# Substitutions in a minibinder against an RTX toxin-activating lysine-acyltransferase

The target is an RTX toxin-activating lysine-acyltransferase from Pseudomonadota, or possibly one domain of it. Its site spans helices, strands and loops, with several arginines alongside tryptophans and aliphatic residues.

Target sequence: MVTLDYYASTGFALELLAQSPYHKQHKLGDYFRTEILPALWANQARFYVTEEGMPTAMVTWAWLNEDVEKDIHATGRALTGEEWKCGDRLFFNDWITPYNNIREVVHDMTHNIFPDEKATGLRRNSDGSIRRVNRWSGINVRRIEKEAVA

Starting minibinder, 93 residues: MALIEQAREFMERAEGMTEDEVLAAIGLDEEELDEAERIIGSVEDYYDDLSNDEIAEKIKERLKDDPEMARKVVFLFVYFLTTGRPGYGLEAQ

Here is the predicted structure of the unmutated complex.
């Protein structure tokens, strides 16, 4: 994994947001401050970059406690800065993949980065309301659960 | 022309549409949308190492008795790819 300078990371995030059909509809300043910068400050973001140095994707995550997780799943509210790392429950906050590589990013997260974790995230309607809670399992947890079912 | 190529051409025409407009153009009502999302998640979960083209073929095969629904599901799948939104992830319900 390549560690990026914080300010270089803000430039990559801006480029990806500008190219994303979903994310370009957001008020950039508000979105960046609430959804991007806290993840970068917590070092809870991963960028995907070509050999030529162009960003192609990013993903952000938080580590929630039980109460925050329940509240977020119920309300869909934004996390506060302290909540980005307040427990041990993995939560994928956003996926920014304007070049059709979302499945590769999800695969990397579940097989390489978090193979032993379960995670949640939100699927939102276009108005921001919650449509459903998405759930993922890392490859090592998924296989253990299947073998335990008998 | 393959369904996934039809879906890609549709997404080019749908540039600038809201999600509600896209879903209406695909022809998905709320119940069908929920089912389509479950199908996409199930296929992706089972075949997590296949290409996007191969996933589209698995969707078509699973829905061979309902080609209209197969079209809708493949179109929604490509919409998720284009907008960078993971379907259900690997534990679709």
């Amino acid at each position: 994994m390549v560690t990026l300078d914080y300010y270089a990371s803000t430039g990559f995030a801006l480029e990806l947001l500008a190219q994303s059909p979903y994310h370009k509809q957001h008020k950039l300043g508000d979105y960046f401050r609430t959804e991007i910068l806290p993840a970068l400050w917590a070092n809870q973001a991963r960028f995907y970059v070509t050999e030529e140095g162009m960003p192609t994707a990013m993903v952000t995550w938080a580590w929630l406690n039980e109460d925050v997780e329940k509240d977020i799943h119920a309300t869909g509210r934004a996390l506060t800065g302290e909540e980005w790392k307040c427990g041990d429950r993995l939560f994928f906050n956003d996926w920014i993949t304007p070049y059709n590589n979302i499945r590769e990013v999800v695969h990397d997260m579940t097989h390489n980065i978090f193979p032993d974790e379960k995670a949640t995230g939100l699927r939102r309607n276009s108005d921001g309301s919650i449509r459903r809670v998405n759930r993922w399992s890392g490859i090592n947890v998924r296989r253990i659960e299947k073998e335990a079912v008998a | 022309m393959a369904l996934i190529e039809q879906a890609r051409e549709f997404m080019e025409r749908a540039e600038g549409m809201t999600e509600d407009e896209v879903l209406a153009a695909i022809g998905l009502d709320e119940e069908e949308l929920d089912e389509a999302e479950r199908i996409i998640g199930s296929v992706e979960d089972y075949y997590d190492d296949l290409s996007n083209d191969e996933i589209a073929e698995k969707i078509k095969e699973r829905l061979k008795d309902d080609p209209e629904m197969a079209r809708k599901v493949v179109f929604l799948f490509v919409y998720f790819l284009t907008t960078g939104r993971p379907g259900y992830g690997l534990e679709a319900q």

Every structure here is predicted, and every outcome is inferred from those predictions rather than measured.

At the start, acidic residues on binder helix 3 pair with target R103, R123, R131 and R132. Binder helices 4 and 5 also meet target R103. In the binder's C-terminal loop, P86 rests against target W95, I102 and W136.

## The binder's loops and helix 2

The first mutant is E91F, in the C-terminal loop, where the glutamate hydrogen-bonds to target S137. The substitution is predicted to be tolerated, and the starting design remains the running best. F91 finds no steady partner. Elsewhere, binder D45 and R85 gain contacts with target R142 and Y22 respectively, while binder L90 leaves R142, so gains and losses may cancel.

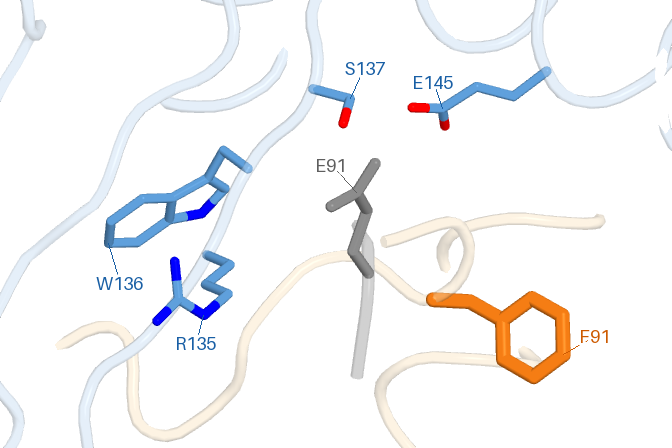
E91F near target R135, W136, S137 and E145, with the old side chain gray, the new one orange and target residues blue. These views use one predicted model apiece and draw its polar contacts as dashes; a bond that most other predictions lack is treated as absent in the text.

E19K reverses a charge on helix 2, where the glutamate grazes target R124, N125 and S126. Predicted affinity falls sharply. The mutant cannot be placed reliably on the target, so contacts offer no explanation, though repulsion between lysine and this arginine-rich region is plausible.

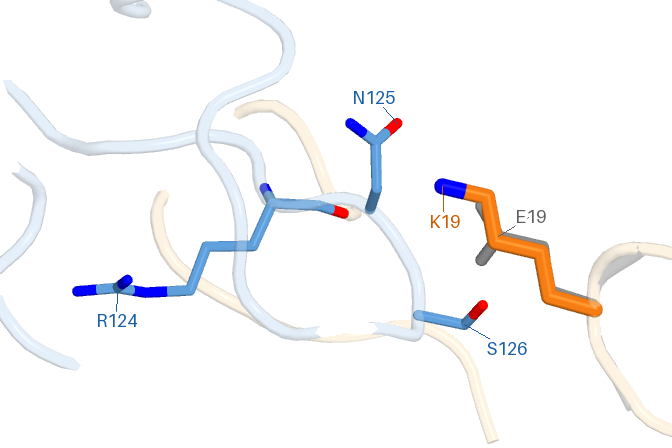
E19K laid onto the earlier design's pose, beside target R124, N125 and S126.

G84M puts a long side chain on a loop glycine lying just within reach of target W95, T97 and I102. Predicted binding is weaker. No dependable pose emerges, and one possibility is that methionine lacks room here.

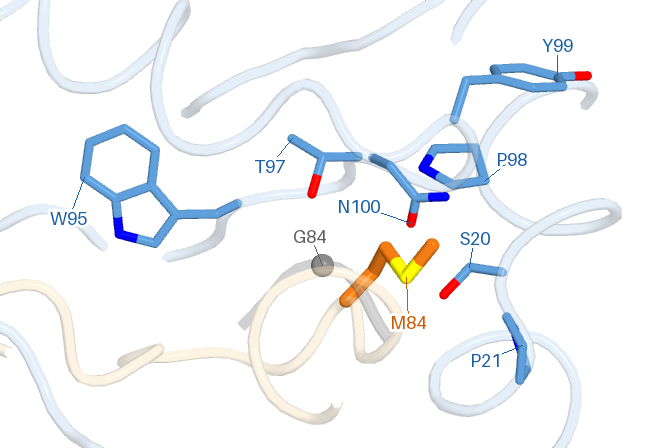
G84M with target W95, T97, P98, Y99 and N100.

D48E lengthens an acid in the loop after helix 3, where it forms a salt bridge with target R142. The mutant scores level with the running best and is not kept. E48 retains the bridge, packs against target H107 and H111, and hydrogen-bonds to H111. Either acid seems to serve, and the extra contacts bring no evident benefit.

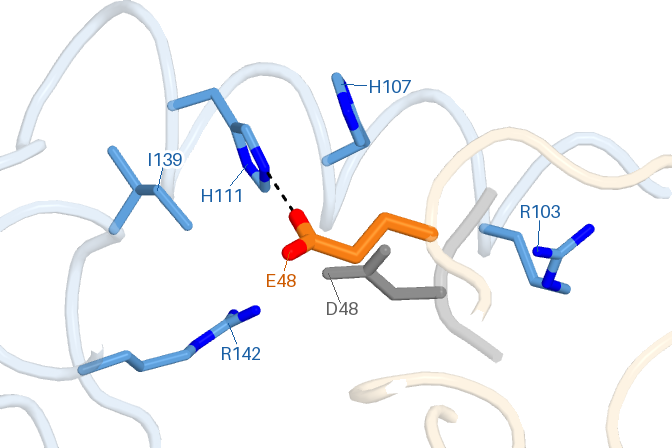
D48E among target R103, H107, H111 and R142.

G84I places a branched side chain at the glycine next to target W95, T97 and I102. The modelled interface deteriorates severely, leaving no trustworthy pose. Isoleucine is bulky close to the backbone and may crowd the target or restrict the loop's shape.

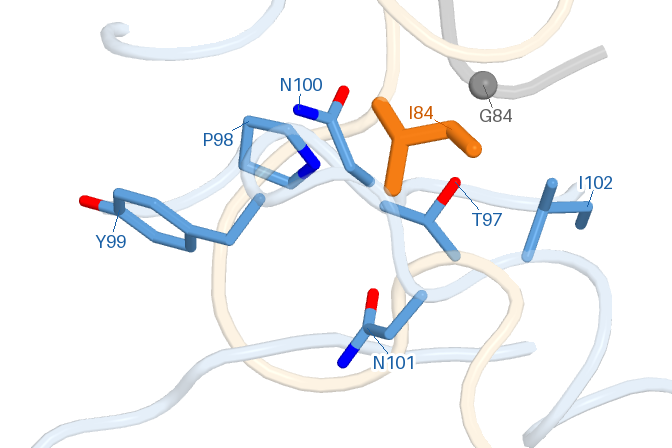
G84I laid onto the earlier design's pose, beside target T97 through I102.

G84A adds just a methyl group at the same lightly contacting position. It scores below the running best. The binder shifts, with A84 only skimming target W95 and T97, and binder L90 losing its packing against target R142. Since alanine, methionine and isoleucine all lower predicted affinity, the loop probably depends on glycine's small size or backbone freedom.

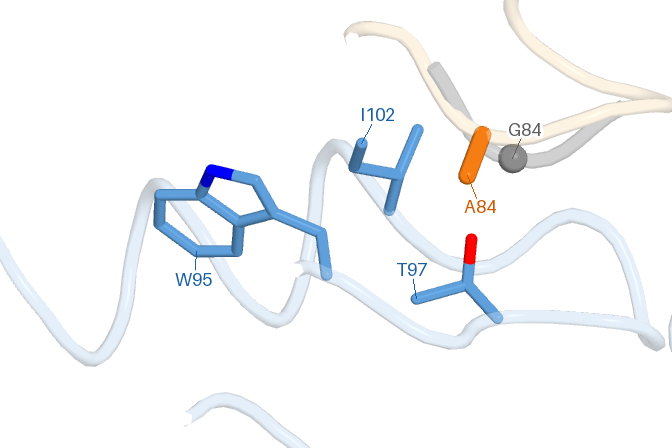
G84A with target W95, T97 and I102.

A92I enlarges a residue near the C terminus that has no persistent target contact. Predicted affinity rises, and this mutant becomes the running best. I92 only brushes target E145, while far along the chain binder D20 gains a hydrogen bond to target S126 and binder E30 a backbone hydrogen bond to target R131. The local contact explains little; the binder may settle differently as a whole.

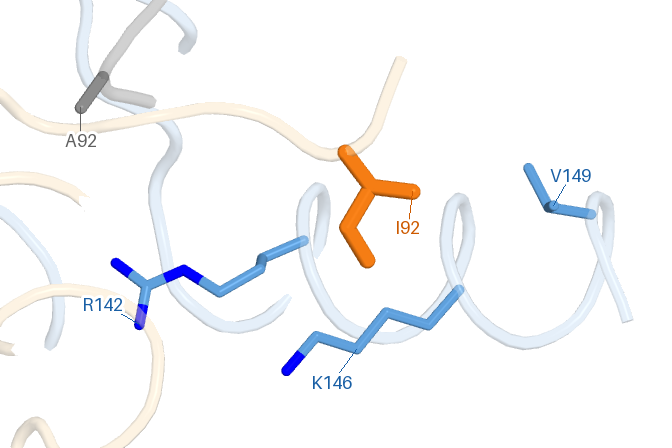
A92I near target R142, K146 and V149, with the old binder laid onto the new pose.

## Helix 3 and the target's basic residues

On the A92I background, E44L replaces a helix 3 glutamate that both packs against target R103 and forms a salt bridge with it. The modelled interface improves, and the substitution is carried forward. L44 keeps the packing without the charge, and binder P86 and G87 gain backbone hydrogen bonds to target N134 and R132 respectively. Leucine may suit the aliphatic stem of R103, which other nonpolar binder residues also touch.

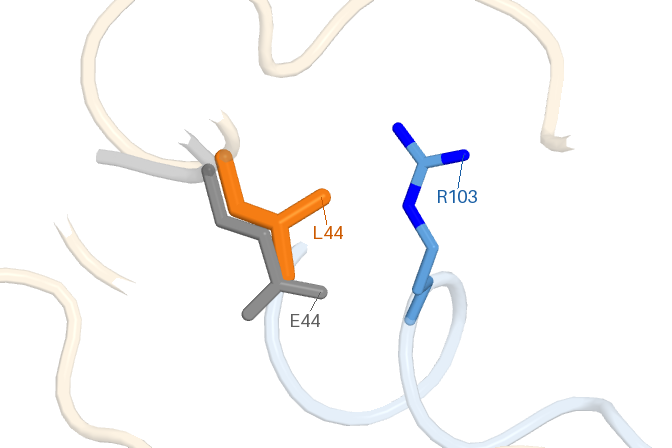
E44L beside target R103.

Y46D exchanges a helix 3 tyrosine, in marginal contact with target K146, for an acid. Predicted binding is essentially unchanged, and tyrosine stays. D46 makes no lasting contact, suggesting that a nearby opposite charge is not enough to create a useful pair.

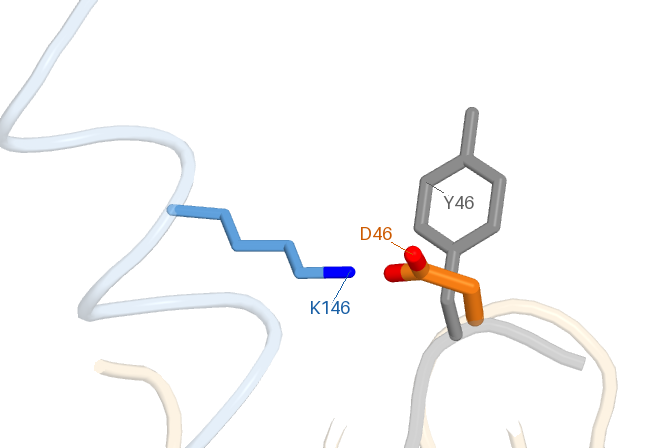
Y46D beside target K146.

E37D shortens the helix 3 glutamate that forms salt bridges with target R123 and R132 and packs against R132. The mutant scores far below the running best. D37 keeps the R123 bridge and the packing, but the R132 bridge is lost and the pose moves. Aspartate probably lacks the reach to hold both arginines.

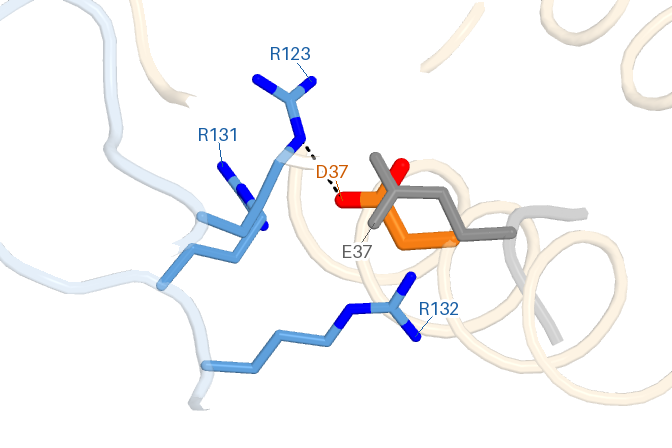
E37D with target R123, R131 and R132.

L44G removes the side chain now lying against target R103. Predicted affinity falls. G44 hardly reaches the arginine, and binder L81 loses its packing there too, despite new contacts from binder D48 and N52. Lost nonpolar surface is a likely cause, and glycine may also loosen the helix.

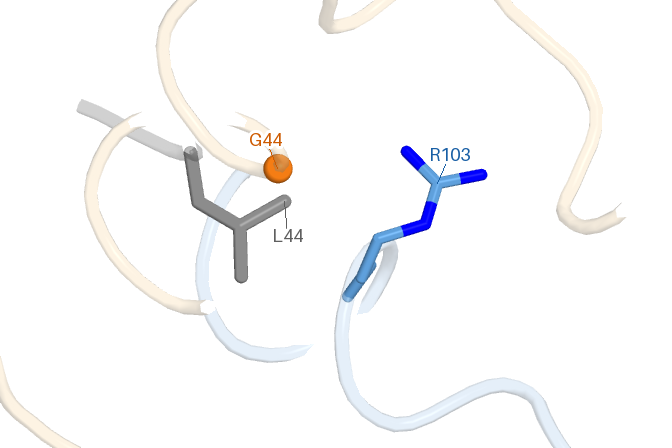
L44G beside target R103.

E37R puts a positive charge in place of the glutamate bridging target R123 and R132. The substitution is predicted to be highly damaging. There is no reliable pose to inspect, but an arginine here would be expected to repel both former partners.

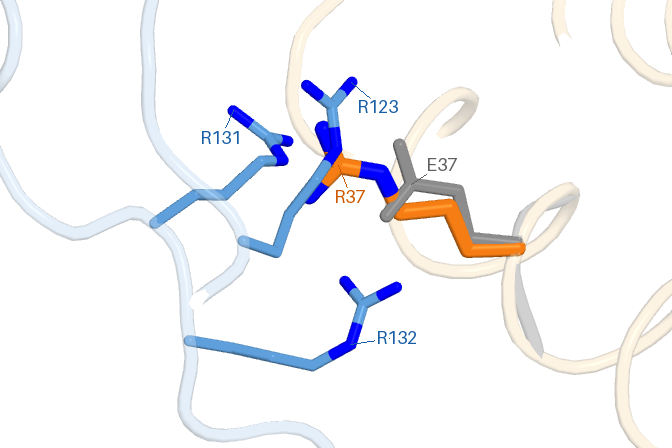
E37R laid onto the earlier design's pose, with target R123, R131 and R132.

## The target's strands and C-terminal helix

E91F is now made in the design carrying A92I and E44L, where the glutamate still hydrogen-bonds to target S137. Predicted affinity holds steady, and the running best keeps E91. F91 makes only glancing contact with target N134. The side-chain hydrogen bond appears dispensable in both backgrounds.

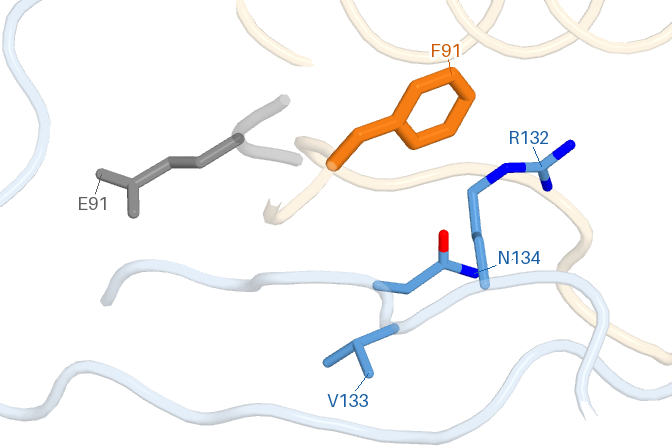
E91F near target R132, V133 and N134, with the old binder laid onto the new pose.

D45A removes a helix 3 carboxylate that forms a salt bridge with target R142. Predicted binding is much stronger, making this the running best. A45 meets R142 through a backbone hydrogen bond instead. Binder L90 gains a backbone-to-backbone hydrogen bond with target S137, binder D48 a backbone hydrogen bond to target R103, and binder I92 packing against target E145, although binder P86 loses its bond to target N134. Alanine favors helices more than aspartate does, and its small size may let the helix and C-terminal loop sit closer to the target.

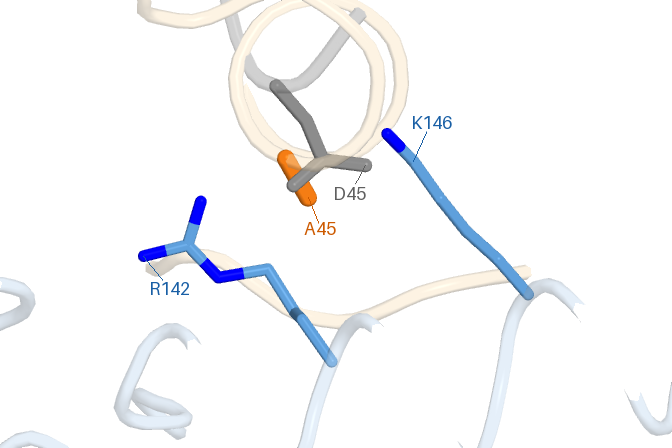
D45A with target R142 and K146.

G89Y adds an aromatic ring to a loop glycine that lightly touches target N134, R135 and W136. The modelled interface deteriorates. Y89 packs against target R132, N134 and R135, but binder G87 loses its backbone hydrogen bond to N134 and binder I92 comes away from target R142. The ring seems to gain its contacts at the expense of the surrounding loop.

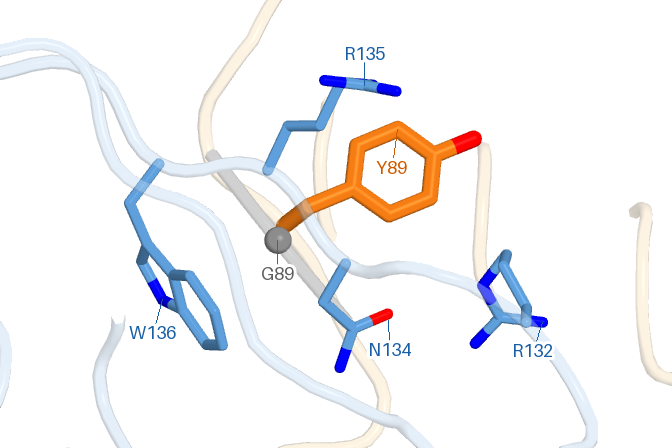
G89Y with target R132, N134, R135 and W136.

E37W substitutes a large neutral ring for the glutamate paired with target R123 and R132. Predicted affinity falls steeply. W37 still lies against R132, but both salt bridges are gone, and new ones from binder E19 and D20 to target R131 do not compensate. Together with E37D and E37R, this suggests that the position needs both glutamate's charge and its length.

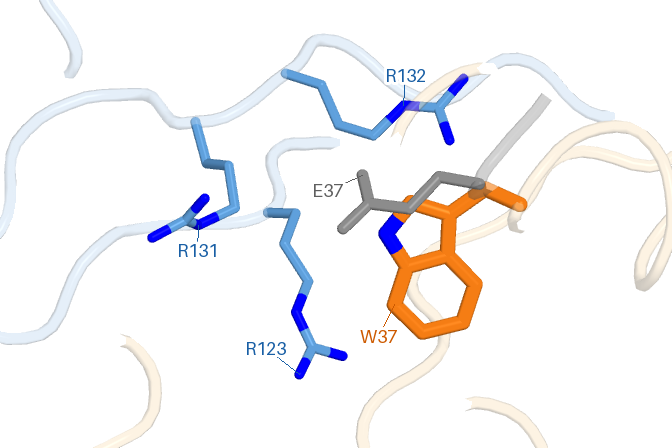
E37W with target R123, R131 and R132.

## The whole interface

The best design in the series carries E44L, D45A and A92I. It scores far above the start, and its interface is predicted with confidence.

Final sequence: MALIEQAREFMERAEGMTEDEVLAAIGLDEEELDEAERIIGSVLAYYDDLSNDEIAEKIKERLKDDPEMARKVVFLFVYFLTTGRPGYGLEIQ

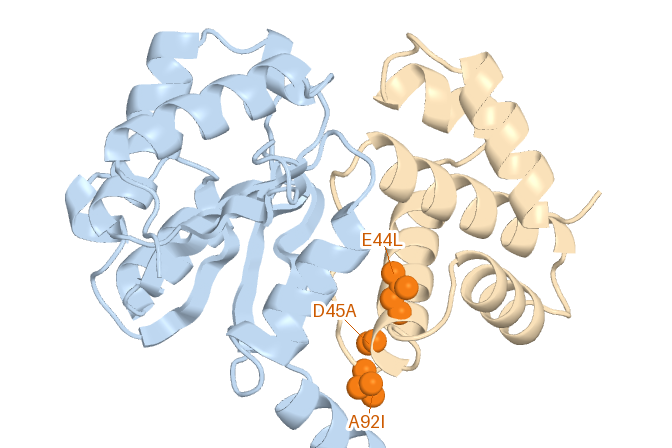
The final complex, with the target pale blue, the binder pale orange and the side chains that differ from the start as orange spheres.

The predictions favor acids facing target R123, R131 and R132. The clearest requirement is glutamate at binder position 37, accompanied by salt bridges from E19, E30 and D34. A positive charge at 19 or 37 is strongly disfavored, as is aspartate or tryptophan at 37.

Not every target arginine calls for another acid, however. Against target R103, the models prefer leucine at binder position 44, alongside F77 and L81. Beside target R142, they prefer alanine to aspartate at 45, while an acid at 48 supplies the salt bridge.

In the binder's C-terminal loop, the favored arrangement has P86 against target W95, I102 and W136, L90 packing on the target and pairing with its strand backbone, and isoleucine at 92 against its C-terminal helix. Binder positions 46 and 91 tolerate the substitutions tried. At 84 and 89 the predictions favor keeping glycine and avoiding added bulk, even where a side chain would make new contacts.